Researcher: The target is a phospholipid scramblase from Dinophyceae, possibly just one domain of it. Its site combines a strand and loop near the N-terminus, a tyrosine-rich loop and a C-terminal helix. The binder is a 69-residue minibinder that meets it with two helices.

Target sequence: MAASPKCEVRTNPVTKRLARNFDGLFPGRDLVQEPHLIVTVALQTQHRQSAMSDEMLTERQECFKVLMERMRCVKAHFDGKDQWCDFIDPATGAPFHTDSATTLVECDERYRSLGFEILELGCCRSLCNERFGQCLVMTSAFNDNNNYYYNSSCYCSCPFSCSYYKTNQQQQQQQQLLQQFLLIRR

Starting binder: NLQAQLNQLLADYLAVAEQKKQHMEYIERQKGKGDSKEDKEEDEAIIEPFEKKLRELAKAIFDTLDAMQ

This is the structural model for those sequences.
């Protein structure tokens, strides 16, 4: 009865307004001079990440493995195109391929600019998104934005075996889109 | 195989449309935080490639549907 975790991939263009938030995270990289994209990948969890139970910690570690697997595939994709890509190790907040003195940890305020909410719980903070609430584990990737068209194959809906990818929701959306094209074509 | 081609084009169209939507949501979150002429030009430059790609995919979908007649 194992259900595959749901996934949300969000893309954020790096504007001058946004780039200031990430100064120093990738030393020697000018996020504004060439177009860049920040991509967040969130996995839905069964346990709230603020719960601090053994079950939550176990799930969190499994989700980290899934995220790392996806980020390695994303890196390979950009390497194959001779384009820059790096990502944040979800366990440490450190850039994985860049030697940086700074980090981007999970509950960092800068994630508000990427579409997340940060809840102040007194003793801790919790990162939330609209779809999963407090029940998520996530990381982010930074890459060249030469790829303005959809590249879902590298983040979530590609051959990374994201099982959410095979839901009837996606098939229904494709059928609805096809009907719109058929109507317009008349 | 024209059916497989059509299915892939529809998937690509949906994915690009979702990316454009996410970028539009980002732009909306930034409103009121220094909306200079330069910021507006930057926002349009970000969105235009998605609109261009959607037009290209729409044409490819129509061409594929025509070939399937």
């Amino acid at each position: 009865m194992a259900a595959s975790p749901k996934c949300e991939v969000r893309t954020n263009p790096v504007t001058k307004r946004l780039a200031r938030n990430f100064d120093g995270l990738f030393p020697g990289r000018d996020l504004v001079q060439e177009p860049h994209l920040i991509v967040t990948v969130a996995l839905q969890t069964q346990h709230r990440q603020s719960a601090m139970s053994d079950e939550m910690l176990t799930e969190r570690q499994e989700c980290f493995k899934v995220l790392m697997e996806r980020m390695r595939c994303v890196k390979a994709h950009f390497d194959g195109k001779d384009q820059w890509c790096d990502f944040i190790d979800p366990a440490t907040g450190a850039p994985f391929h860049t030697d940086s003195a700074t980090t981007l940890v999970e509950c960092d305020e800068r994630y508000r600019s990427l579409g997340f909410e940060i809840l102040e719980l007194g003793c801790c903070r919790s990162l939330c998104n609209e779809r999963f609430g407090q029940c998520l584990v996530m990381t982010s990737a930074f890459n060249d934005n030469n790829n303005y068209y959809y590249n879902s194959s590298c983040y979530c809906s590609c051959p990374f075996s994201c099982s959410y990818y095979k839901t009837n929701q996606q098939q229904q959306q494709q059928q609805q889109l096809l009907q719109q094209f058929l109507l317009i074509r008349r | 195989n024209l059916q497989a081609q059509l299915n892939q084009l529809l998937a690509d169209y949906l994915a690009v449309a979702e990316q454009k939507k996410q970028h539009m949501e980002y732009i909306e979150r930034q409103k009121g935080k220094g909306d200079s002429k330069e910021d507006k030009e930057e926002d349009e430059a970000i969105i235009e490639p998605f609109e261009k790609k959607l037009r290209e995919l729409a044409k490819a979908i129509f061409d594929t549907l025509d070939a399937m007649q």

Modeller: All structures and binding outcomes here are computed predictions, and none comes from an experiment.

Researcher: Take H23F and Y26R, in the binder's first helix. His23 hydrogen-bonds to target Thr11 and touches Pro13. Tyr26 lies against target Pro13, Thr15 and Leu18, hydrogen-bonding to Thr15.

Modeller: The pair is expected to enhance affinity greatly and becomes the best design so far. Phe23 covers target Pro13 and Thr15, while Arg26 hydrogen-bonds to Pro13's backbone. A nonpolar ring plausibly suits the proline, though neither change is isolated.

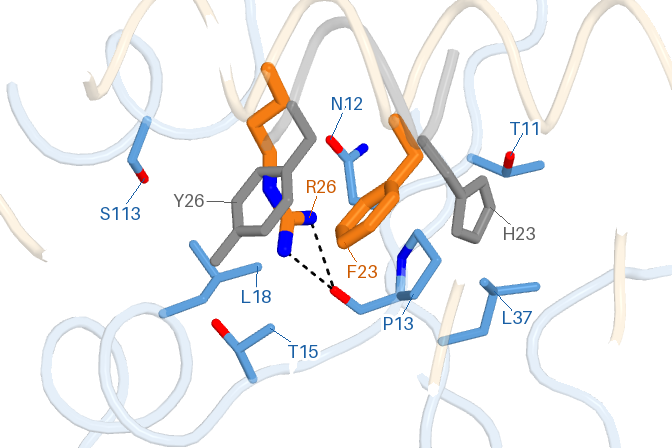
H23F and Y26R near target Pro13 and Thr15, with old side chains gray, new ones orange and target residues blue. In every panel, a dashed line is a polar contact in that particular model; the text follows the consensus of the predictions, so the two can differ.

Researcher: What about R26H with D43E? Arg26 has that backbone bond, and second-helix Asp43 forms a salt bridge with target Arg17.

Modeller: The calculation strongly disfavors them. His26 keeps the bond and touches target Asn12 and Leu18, but Glu43 has no steady contact. The longer acid may miss the arginine.

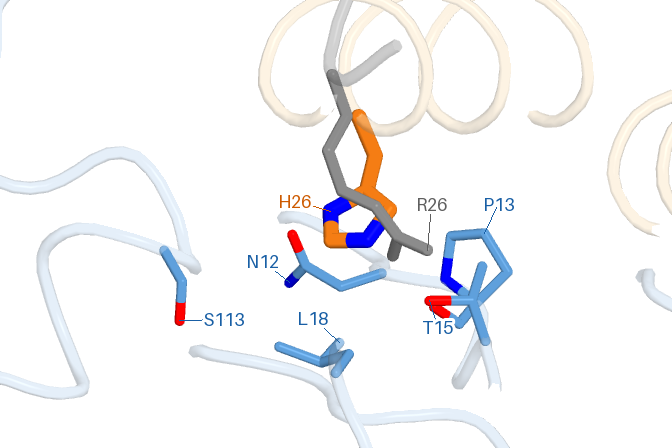
R26H beside target Asn12, Pro13 and Leu18.

Researcher: And A11S with F62L? Ala11 grazes target Gln174, while Phe62 rests on Phe181, Ile184 and Arg185 in the target's C-terminal helix.

Modeller: Predicted affinity is essentially unchanged, so neither is kept. Both retain their contacts, suggesting that leucine can fill this largely hydrophobic spot.

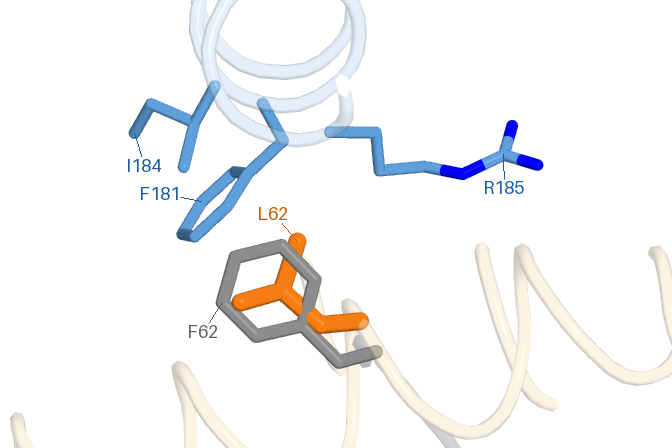
F62L against target Phe181, Ile184 and Arg185.

Researcher: Suppose R26K and F62M replace the arginine bonded to target Pro13 and the ring on target Phe181.

Modeller: A large reduction in affinity is expected. No reliable pose emerges, so the cause is unclear.

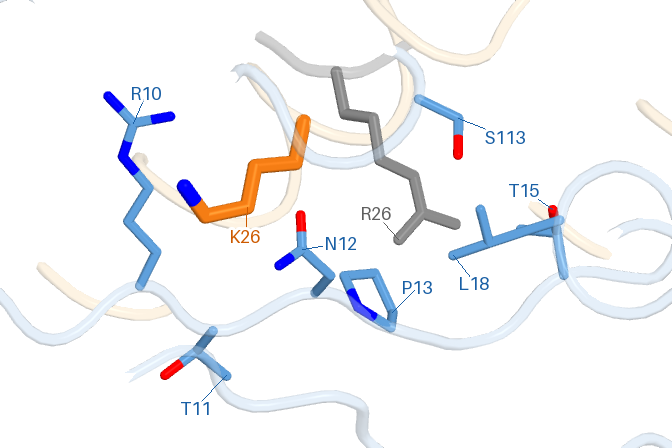
R26K near target Asn12, Pro13 and Thr15.

Researcher: How about A11S with R26Y? Ala11 skims target Gln174, and Arg26 bonds to the backbone of target Pro13.

Modeller: This design is favored and becomes the best so far. Ser11 remains peripheral, but Tyr26 spreads across target Asn12, Thr15, Arg17, Leu18 and Ser113, hydrogen-bonding to Thr15. That broad fit probably explains the gain. Since tyrosine is the starting residue, the earlier improvement likely came from Phe23.

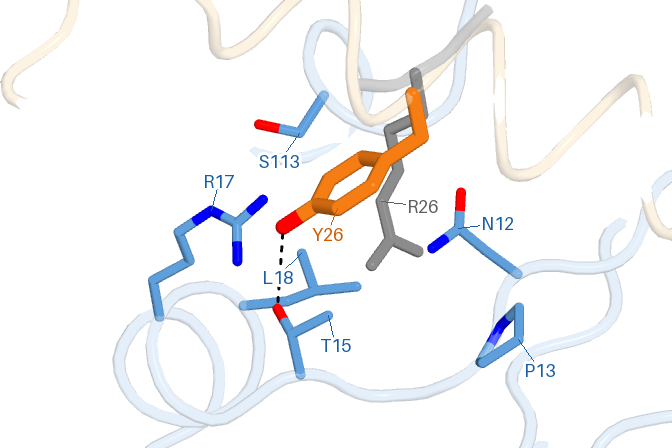
R26Y among target Asn12, Thr15, Arg17, Leu18 and Ser113.

Researcher: Consider E44Q and F50Y, in the second helix. Glu44 has no steady partner, and Phe50 touches target Pro13, Tyr148 and Tyr149.

Modeller: The calculation is indifferent, and neither carries forward. Gln44 stays free. Tyr50 keeps the packing and adds a hydrogen bond to target Tyr148's backbone, which may only repay the water its hydroxyl gives up.

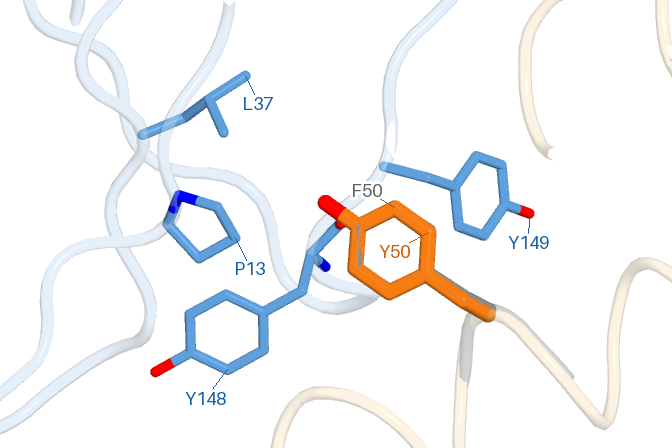
F50Y with target Pro13, Tyr148 and Tyr149.

Researcher: What do Y13N and E42H do? Tyr13 leans on target Leu177 and Phe181. Glu42 touches target Thr15 and Lys16, bonding to the lysine's backbone.

Modeller: They are expected to reduce affinity sharply, and the pose becomes uncertain. Losing either a hydrophobic ring or an acid beside a basic stretch could be responsible.

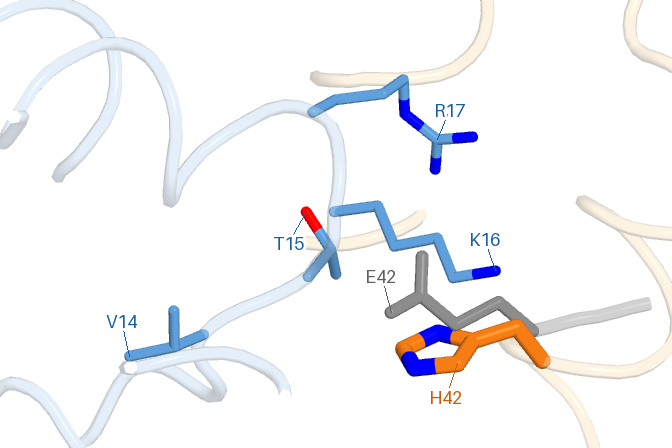
E42H near target Thr15, Lys16 and Arg17.

Researcher: And N7K with E25P? Asn7 brushes target Gln174, and Glu25 makes a salt bridge with target Arg10.

Modeller: These are heavily disfavored, with no dependable placement. Proline removes the charge and tends to break helices, making it the likelier cause.

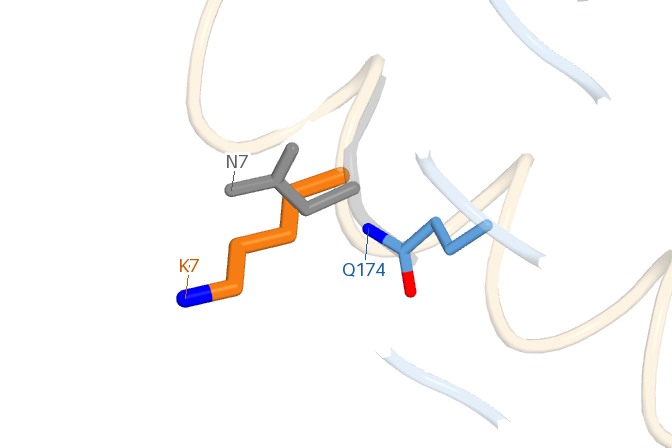
N7K near target Gln174, overlaid on the earlier design's pose.

Researcher: Take Q19H and F23K. Gln19 touches target Tyr149 and Tyr150, bonding to the latter's backbone. Phe23 covers target Pro13 and Thr15.

Modeller: Expected affinity falls steeply. His19 only grazes target Asn151, while Lys23 hydrogen-bonds to target Thr11 and Asn12. Those bonds apparently cannot replace the lost packing and tyrosine-loop contact.

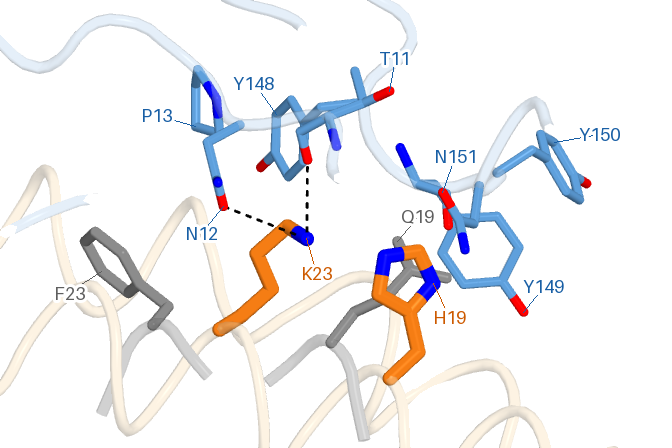
Q19H and F23K near target Thr11, Asn12, Pro13 and Tyr150.

Researcher: What of Q22Y and I46V? Gln22 touches target Arg10 and bonds to Thr11's backbone. Ile46 sits against target Pro13, Thr15 and Tyr148.

Modeller: The calculation disfavors them by a wide margin. Tyr22 loses the hydrogen bond, the shorter Val46 reaches only target Pro13, and binder Glu25 loses its salt bridge. Both changes may loosen the fit.

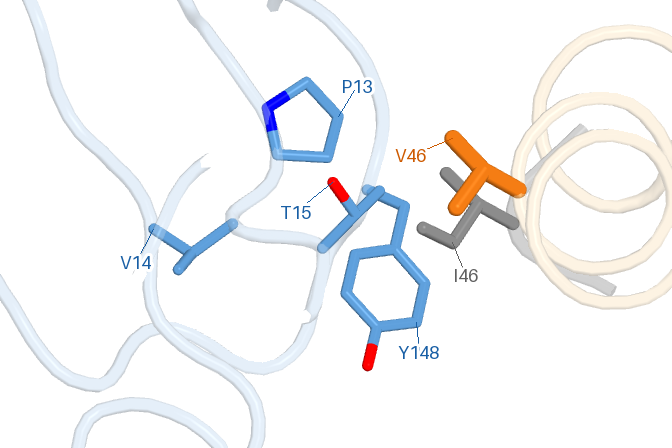
I46V beside target Pro13, Thr15 and Tyr148.

Researcher: How do Y13F and Q69I fare? Tyr13 contacts target Leu177 and Phe181, and the terminal Gln69 hydrogen-bonds to target Arg185.

Modeller: No real shift in affinity is expected, so they are dropped. Phe13 packs as tyrosine does, and Ile69 loses contact. The hydroxyl and the terminal bond both look dispensable.

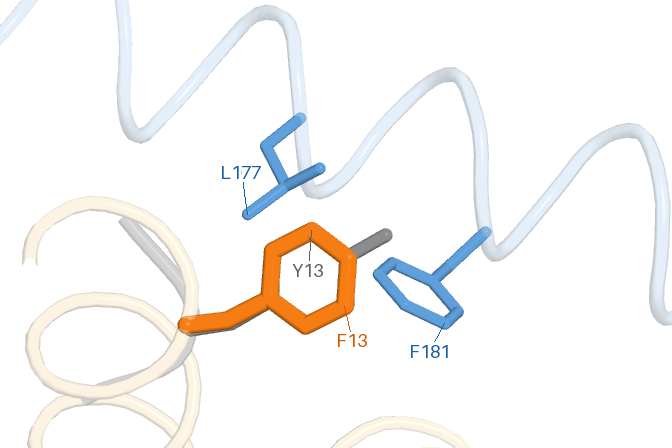
Y13F against target Leu177 and Phe181.

Researcher: Consider L10N with Q30Y. Leu10 nestles among target Gln174, Leu177, Leu178 and Phe181, and Gln30 touches target Arg17.

Modeller: This design is strongly disfavored and lacks a trustworthy pose. Polar asparagine probably suits that greasy patch poorly, though Tyr30 could contribute.

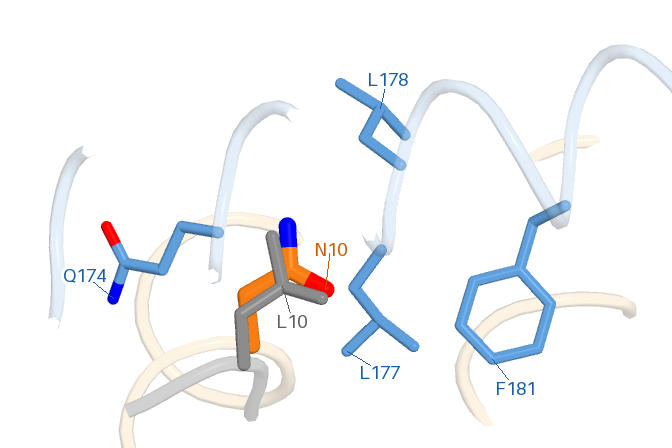
L10N among target Gln174, Leu177, Leu178 and Phe181.

Researcher: And Q8T with L14Y? Gln8 skims target Ser153, while Leu14 meets target Gln173, Gln174 and Leu177.

Modeller: They are neither favored nor disfavored, and the best design so far stands. Thr8 has no steady contact, and Tyr14 shifts to target Gln170 and Gln173. This polar edge seems accommodating.

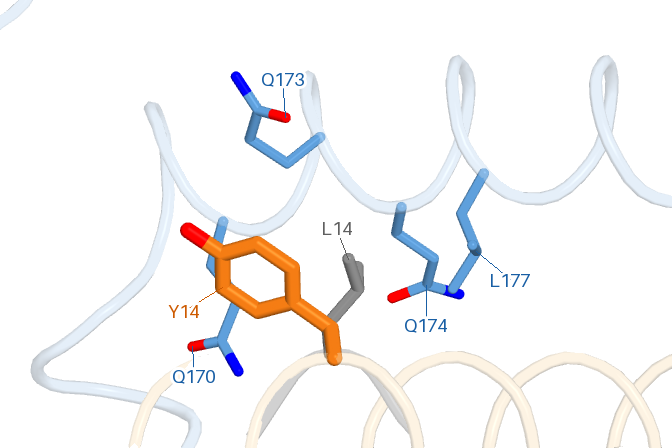
L14Y near target Gln170, Gln173 and Leu177.

Researcher: What about E38M and D43G? Glu38 now has no steady partner, and Asp43 pairs with target Arg17.

Modeller: They are expected to reduce affinity substantially, leaving the pose unresolved. Glycine removes the salt bridge and may destabilize the helix, while both changes strip negative charge from near a basic stretch.

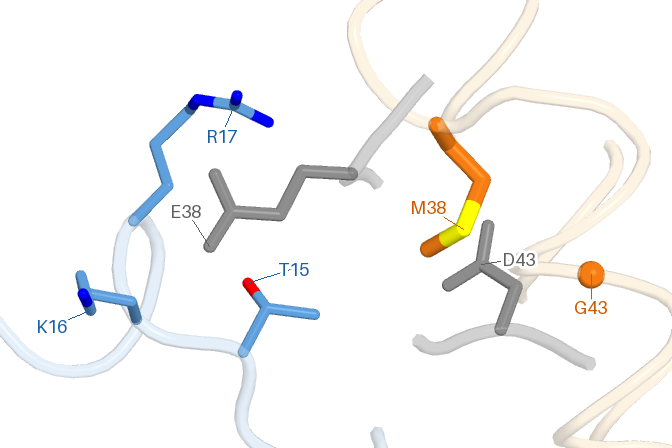
E38M and D43G near target Lys16 and Arg17.

Researcher: Take D12T and Q30N. Asp12 lightly touches target Asn151 and Ser153, and Gln30 lies on target Arg17.

Modeller: The pair is disfavored. Thr12 loses contact, while Asn30 hydrogen-bonds to target Ser113 and Arg17. Binder Phe23, Tyr26 and Phe50 each exchange or lose contacts, which may offset the new bonds, but the cause is uncertain.

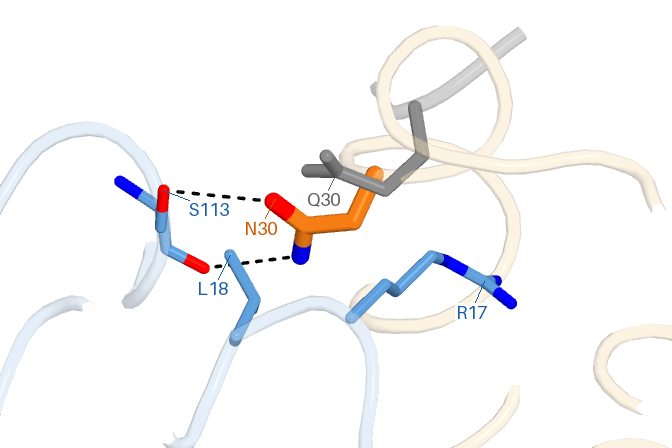
Q30N with target Arg17, Leu18 and Ser113.

Researcher: How about Y13M and F62W? Both original rings touch target Phe181, with Tyr13 also on Leu177 and Phe62 on Ile184 and Arg185.

Modeller: A large loss of affinity is expected. The new residues keep the same partners, so their contacts do not explain it. Binder Leu10 loses target Phe181 and Leu65 loses target Arg185, perhaps because bulky tryptophan disturbs the fit.

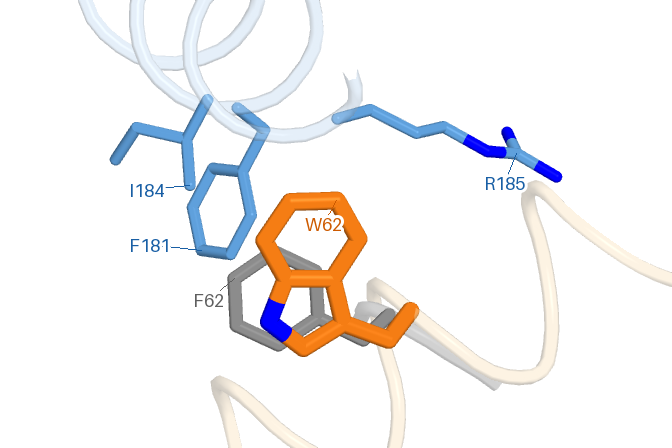
F62W against target Phe181, Ile184 and Arg185.

Researcher: And Y26M with F50Y? Tyr26 spans target Asn12, Thr15, Arg17, Leu18 and Ser113. Phe50 contacts target Pro13, Tyr148 and Tyr149.

Modeller: The calculation strongly disfavors this. Met26 touches only target Asn12 and Leu114, and Tyr50 scarcely reaches target Tyr148. Since F50Y is tolerated alongside E44Q, losing Tyr26's ring and hydrogen bond is the likelier cause.

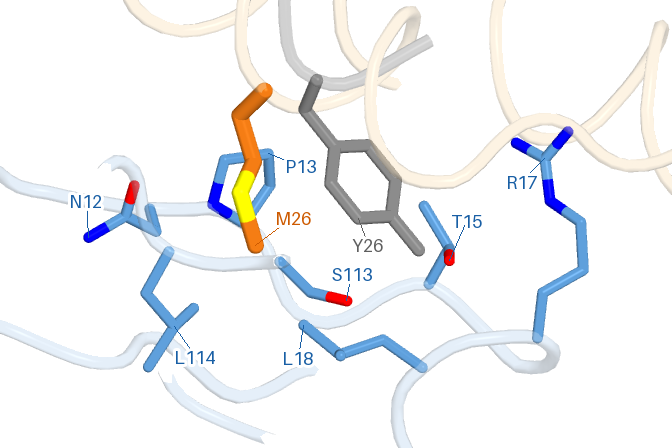
Y26M near target Asn12, Thr15 and Leu114.

Researcher: Which design is best overall?

Modeller: The one with A11S and H23F, and Tyr26 restored. It is expected to enhance affinity greatly over the start, and its predicted interface is confident.

Final binder: NLQAQLNQLLSDYLAVAEQKKQFMEYIERQKGKGDSKEDKEEDEAIIEPFEKKLRELAKAIFDTLDAMQ

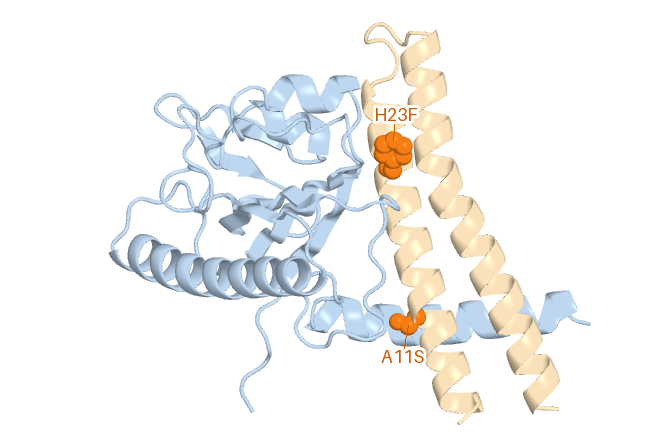
The final complex, with the target pale blue, the binder pale orange and side chains differing from the start as orange spheres.

Researcher: What does this target want from a binder?

Modeller: The predictions favor hydrophobic cover in two places. Around target Pro13, Thr15 and the tyrosine loop, that means binder Phe23, Ile46 and an aromatic ring at 50, with Tyr26 alongside, both packing and hydrogen-bonding. Around target Leu177 and Phe181, it means binder Leu10, tyrosine or phenylalanine at 13, and phenylalanine or leucine at 62.

They also favor binder Gln19 and Gln22 bonding to the target's backbone, and the acids Glu25, Glu42 and Asp43 facing target Arg10, Lys16 and Arg17. Binder positions 8, 11, 14, 44 and 69 look permissive. Because the changes come in pairs, individual preferences are inferences, but the predictions argue against polar residues at 10, 13 or 23, tryptophan at 62, losing those acids, and proline or glycine within the helices.